Designing a minibinder for a Y family DNA polymerase

The target is a Y family DNA polymerase from Eubacteriales, possibly a single domain of it.

Target sequence: MGQRHILHCDCNSFYASVEMQEHPELRGKSIAVCGDPEARHGIVLTASYPAKRMGVKTAMPIWEAEQHCRDLIVVPANYGKYQKYSSYVREIFRDYTDQVESFGLDEAWLDITGSLGLFGDPVKIAKEISDRIKRELGITVSIGVSFNKITAKFGSDYKKPDAITVIEPDTYKQIVYPLPVGDLFQ

Starting binder, 65 residues: NFRELFEDAVELAEDMFPDKKELKEVIKKLAELVKEMEKLSKEGGPKFLPKKLFKKIVEEGQKRQ

This is the structural model for those sequences.
């Protein structure tokens, strides 16, 4: 039985990235996307990386996020916009494989085991996907390249943003065994 | 899909726990975790399952060193 080749693709700060793609004046700024139309009464759904560096986190009340980040720009969510970008990302995925399992709007597992003969090795495919998402959609993705869905997900969470992390069958134990579990899973 | 995630977790456990008695114990704990998460998923919980499964596997491996 041959080894599976699984990608886990995780669009970085997806809602915030879409907002910055659509609104160039927001690029590079500390922003938080909130689900409540009255943004100050809600929670952070997604924060840009500058805001994350200031300590803004998912699920944090907006009033608390503003205490961490005085120049925070709060943007109401527009789910139709995010659904559209999610569909564009899926169209890119389906150029490489029919085996796409979506996991929310911003994540997916791709089984590319049957695609290597046509498209090259798994890392090459991951790089092409990442480059196309940037070029065509203006957003970034972190990709885990691995042998099953769990280790692929671990790989995409290991380094963000805009990163490709390979987790191999014979080396993943060396990464995970020495560290406290809390440090590994942030 | 919970079944596929469980199967992938068992695959990892088989790789990490060559002793059959330890493996059976770990698989039982993974199955219990999946059952708990399936109960919660009717309330929106499946997104955390891959992380929780991997965390459990690592914890059991560290315990048995």

The target site combines hydrophobic residues, including W109, I150, F154, V176 and F185, with charged ones such as R4, K149 and K173. The binder meets it with helices 1 and 3. All structures and outcomes here are computed rather than measured, and real binding may differ. Each design is compared with its parent, the best design so far.

What happens with Q62→K, where the helix 3 glutamine hydrogen-bonds to the backbone of target Y177 and L179?

Result: Predicted affinity is higher, and this design becomes the parent. K62 keeps those bonds and also rests against target Y177 and V181, so its longer hydrocarbon stem probably adds useful packing.

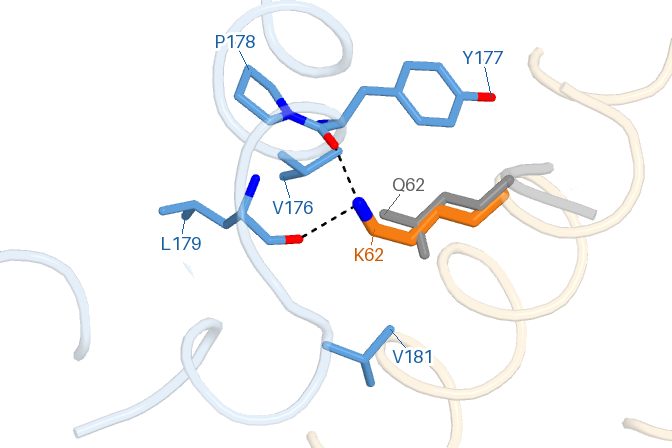
Q62→K, with the old side chain gray, the new one orange, and target residues including Y177, L179 and V181 blue. In every panel, a dashed line is a polar contact in that particular model; some don't hold up in repeat predictions, and the text doesn't count them.

What about K55→M + E59→N in helix 3? K55 lies against target V181 and F185, while E59 only grazes V181.

Result: The design is far inferior by the score, and the parent stays. No reliable binding arrangement emerges, so contacts cannot explain the loss or assign it to either substitution.

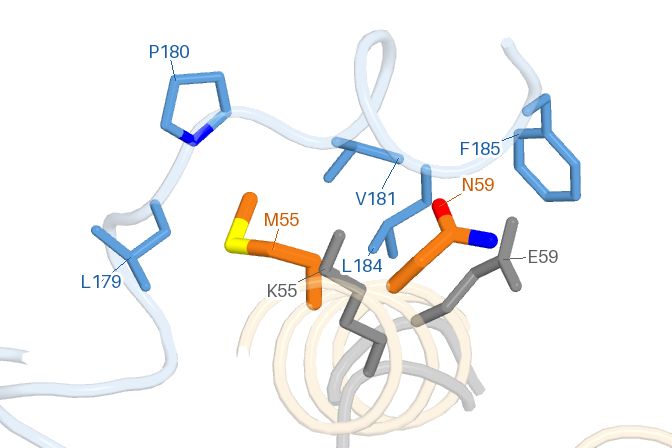
K55→M + E59→N near target V181, L184 and F185.

How does D15→P fare? This helix 1 aspartate hydrogen-bonds to target Y172 and makes a salt bridge and a backbone hydrogen bond with target K173.

Result: Predicted affinity is much lower, and the substitution is dropped. The binder cannot be placed with confidence. Proline removes the charge and tends to break helices, and either effect could be responsible.

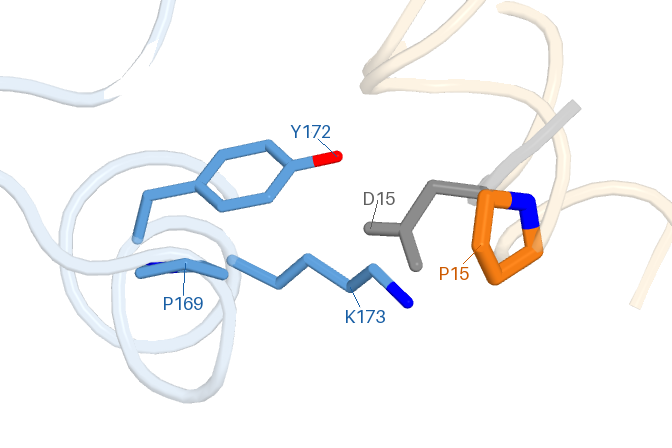
D15→P overlaid on the parent's pose, beside target P169, Y172 and K173.

What follows from N1→S + K51→E? N1 makes a backbone hydrogen bond to target E101. K51, in helix 3, touches target F185 and pairs with D157, but sits against the similarly charged K153.

Result: The design is superior by the score, and both substitutions carry forward. S1 keeps the backbone bond, and E51 still touches F185 but loses the salt bridge. Relief of repulsion from K153 may help, though neither change is tested alone.

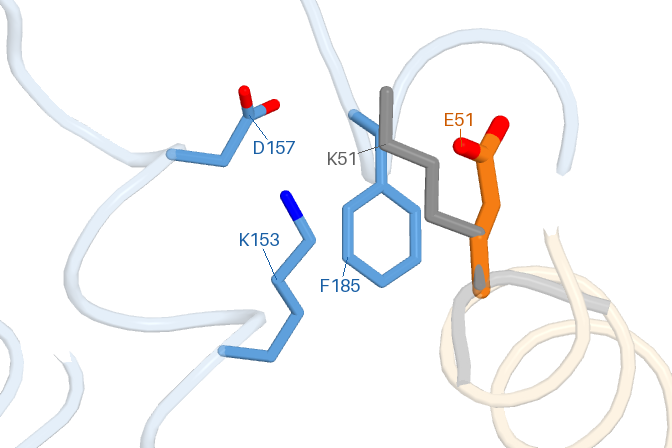
K51→E with target K153, D157 and F185.

What do we expect from K42→G + P46→L + K47→S + P50→A? Loop residue K42 and helix 3 residue P46 have no lasting target contact, K47 brushes target F103, and P50 rests on target W109 and K153.

Result: Predicted affinity is higher, giving a new parent. L46 reaches target E101, F103 and W109, while S47 touches F103 and hydrogen-bonds to E107 and K153. A50 keeps the proline's partners, G42 makes no contact, and binder L5 leaves W109. The added contacts or the removal of helical prolines could contribute, but the credit belongs to the group.

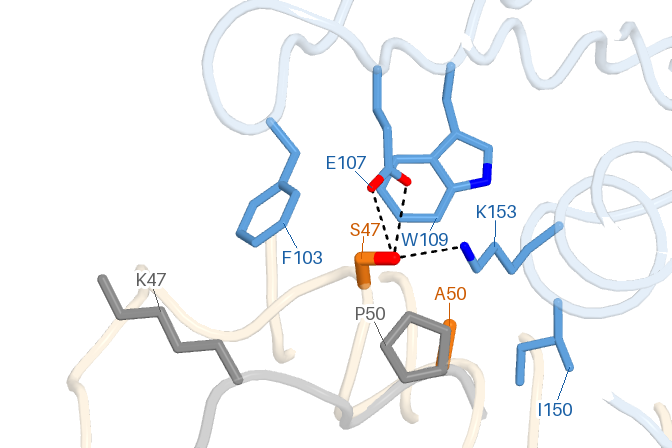
P50→A + K47→S with target F103, E107, W109 and K153.

What does E22→D + K29→M + S41→G do? E22 and K29 lie in helix 2 and S41 in a loop, none in steady contact with the target.

Result: This design is superior by the score and becomes the parent. The new residues also stay off the target, so contacts do not explain the gain.

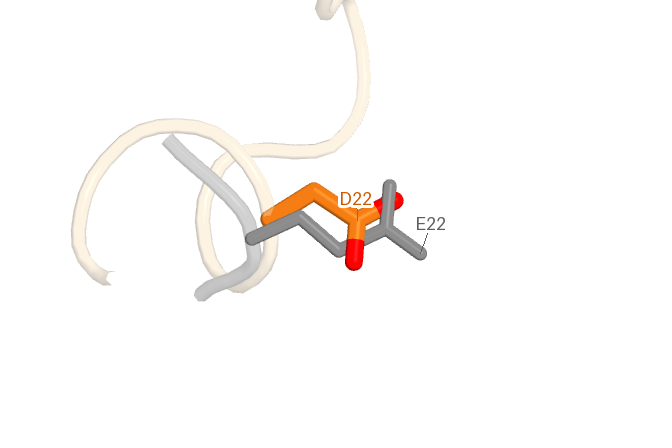
E22→D, with no target residue near enough to show.

How does F54→M turn out? This helix 3 ring sits among target I150, F154, Y172, V176 and F185.

Result: Predicted affinity is lower, so F54 stays. Methionine loses Y172 and V176. Elsewhere, binder M16 gains target Y177, while L12 and K62 lose some packing. The flexible chain probably fills this hydrophobic pocket less fully than the ring.

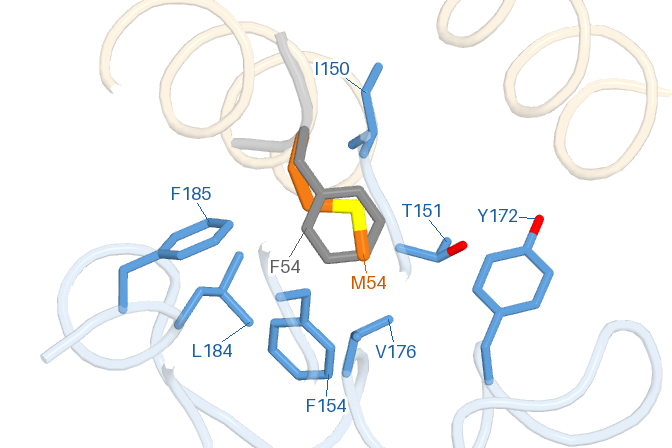
F54→M among target I150, F154, Y172, V176 and F185.

And L12→F + M16→L in helix 1? L12 nestles against target F147, N148, I150, T151 and Y172, and M16 against target Y172 and K173.

Result: The pair is far inferior by the score and is discarded. F12 loses N148 and I150, L16 keeps the methionine's partners, and binder D15 loses its hydrogen bonds to Y172 and K173. The bulky ring may unseat the helix, although M16→L could share the blame.

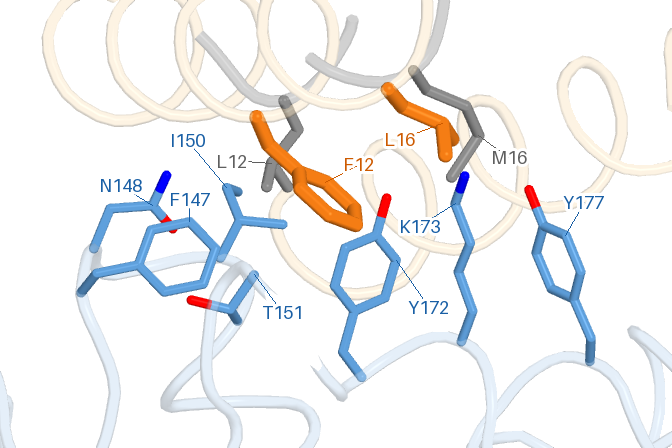
L12→F + M16→L with target F147, I150, T151, Y172 and K173.

Where does L46→P + S47→K + E51→K + G61→A lead? In helix 3, L46 covers target E101, F103 and W109, and S47 touches F103 and bonds to E107 and K153. E51 now pairs with target K153 and touches F185, while G61 skims target Y177.

Result: Predicted affinity is essentially unchanged, and the parent remains. P46 loses E101, K47 forms a salt bridge with E107, and A61 meets Y177. K51 pairs with target D157 but again approaches K153. Gains and losses may cancel.

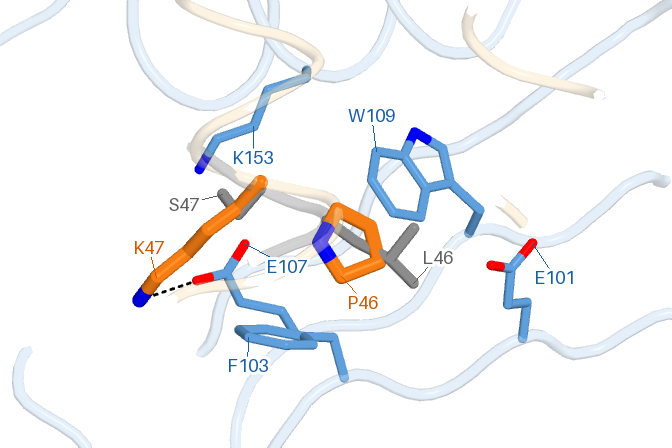
S47→K + L46→P with target E101, F103, E107, W109 and K153.

What comes of K20→P, at a helix 2 position with no persistent target contact?

Result: The design is inferior by the score and is set aside. P20 also stays off the target, but packing shifts elsewhere: binder L5 and M16 gain contacts while D8, E51 and F54 lose some. Proline may alter the fold that positions the binding helices.

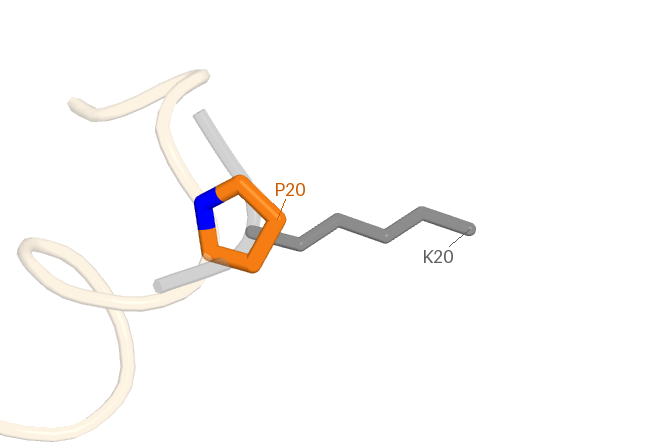
K20→P, with no target residue close enough to draw.

How about D8→W + M16→I + K55→H? D8, in helix 1, forms a salt bridge with target R4, hydrogen-bonds with N148 and K149, and touches I150. M16 meets target Y172 and K173, and K55 meets target V181 and F185.

Result: Predicted affinity is far lower, and the parent is kept. The prediction yields no dependable complex. Replacing a small, well-connected acid with tryptophan is a plausible cause, but it is not isolated.

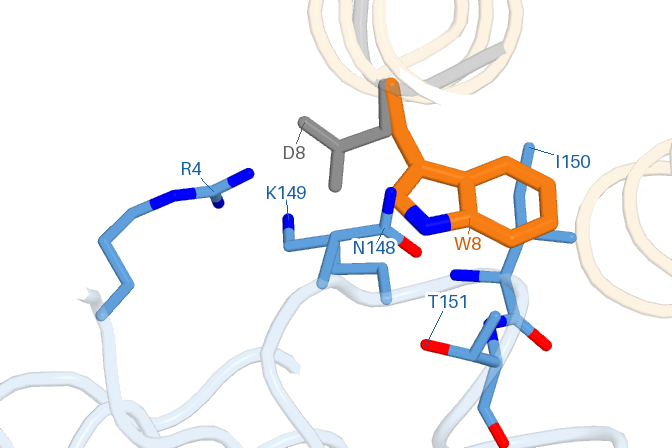
D8→W overlaid on the parent's pose, near target R4, N148, K149 and I150.

What is the effect of K55→R + Q65→L? K55 leans on target V181 and F185, and the terminal Q65 on target Y177.

Result: The design is about level by the score and is not adopted. R55 keeps its partners and adds target L184, while L65 stays on Y177. Arginine probably serves much as lysine does, being long and positive.

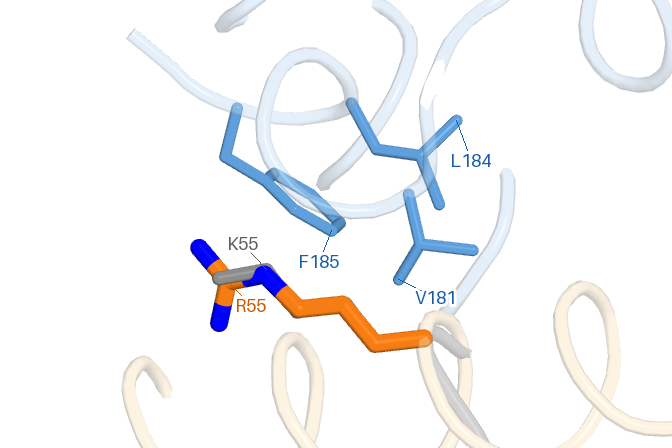
K55→R with target V181, L184 and F185.

What happens with E4→V + E11→R + A50→L + Q65→E? In helix 1, E4 pairs with target K149 near E101, and E11 pairs with target R4 and hydrogen-bonds to N148. A50 touches target K153, and Q65 touches target Y177.

Result: Predicted affinity is much lower, and none of these carries forward. The binder shifts position. V4 touches K149 without a salt bridge, R11 disengages, and E65 stays on Y177, while L50 adds target W109, I150 and F185. Lost charge pairing or crowding by leucine may outweigh the extra packing.

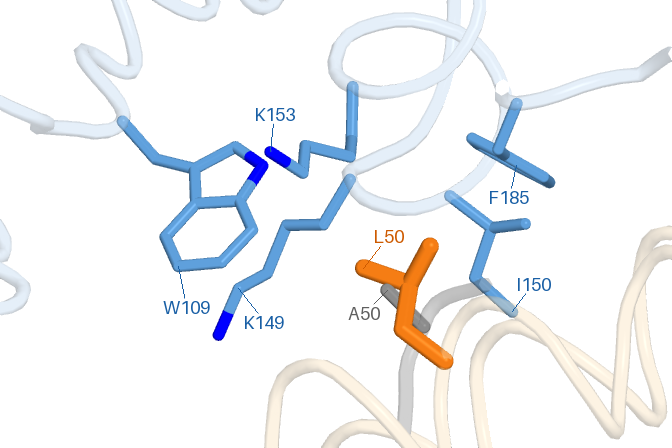
A50→L with target W109, I150, K153 and F185.

How does F54→Y + E59→Q compare? F54 occupies the pocket of target I150, F154, Y172, V176 and F185, and E59 scarcely reaches target V181.

Result: By the score it is far inferior, so the parent stands. Y54 retains only I150 and F154, Q59 has no stable contact, and binder K62 loses its bond to target Y177. The pocket may tolerate a hydroxyl poorly. However, both designs that replace E59 fare badly, so that change may matter too.

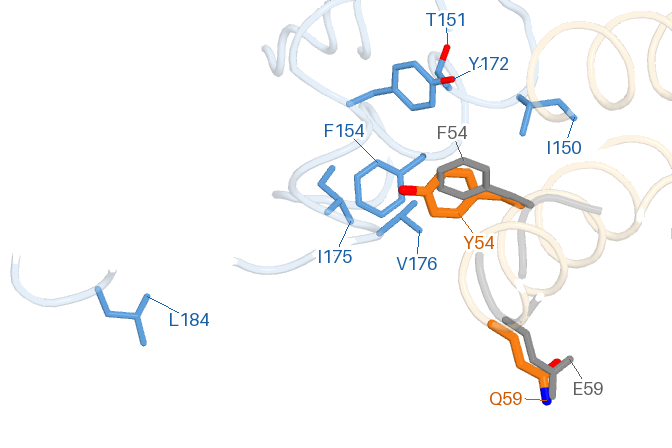
F54→Y + E59→Q with target I150, F154, Y172 and V176.

What does E4→D change, given that E4 pairs with target K149 and lies near the negative E101?

Result: Predicted affinity is about the same, and E4 is retained. D4 lies against K149, keeps the salt bridge and remains near E101, suggesting that either acid suits this position.

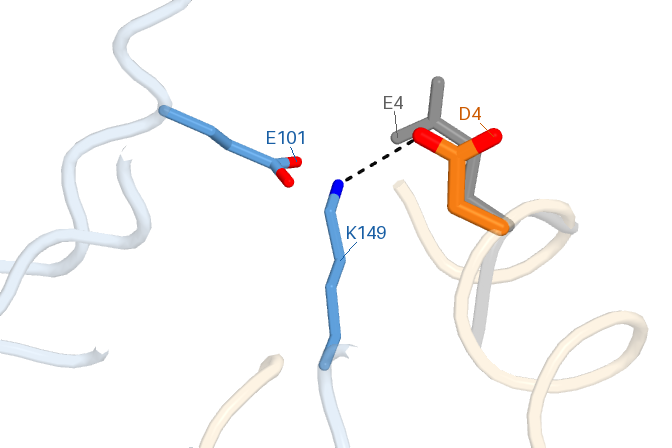
E4→D with target E101 and K149.

The best design overall is the parent established by E22→D + K29→M + S41→G, which also carries N1→S + K42→G + P46→L + K47→S + P50→A + K51→E + Q62→K. It is far superior to the start by the score, and its interface is predicted with confidence.

Final sequence: SFRELFEDAVELAEDMFPDKKDLKEVIKMLAELVKEMEKLGGEGGLSFLAEKLFKKIVEEGKKRQ

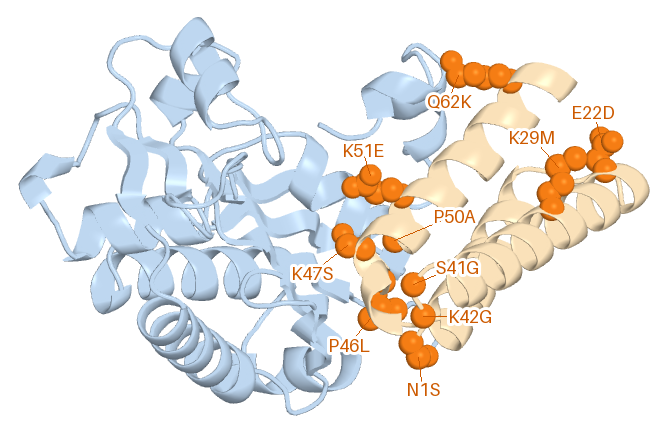
The final complex, with the target pale blue, the binder pale orange, and side chains that differ from the start as orange spheres.

So what does this target want? On binder helix 1, the predictions favor acids at positions 4, 8, 11 and 15, facing target K149, R4 and K173, with L12 and M16 providing hydrophobic packing. On helix 3, they favor phenylalanine at 54 in the hydrophobic pocket, flanked by L53 and V58, and lysine at 62 to reach the backbone of target Y177 and L179. A long positive side chain fits at 55, while positions 46, 47 and 51 accept more than one combination.

The predictions argue against proline at 15 or 20 and methionine at 54. With less certainty, because the substitutions come in groups, they also disfavor aromatic bulk at 8 or 12, tyrosine at 54, charge reversal at 11, and replacement of E59.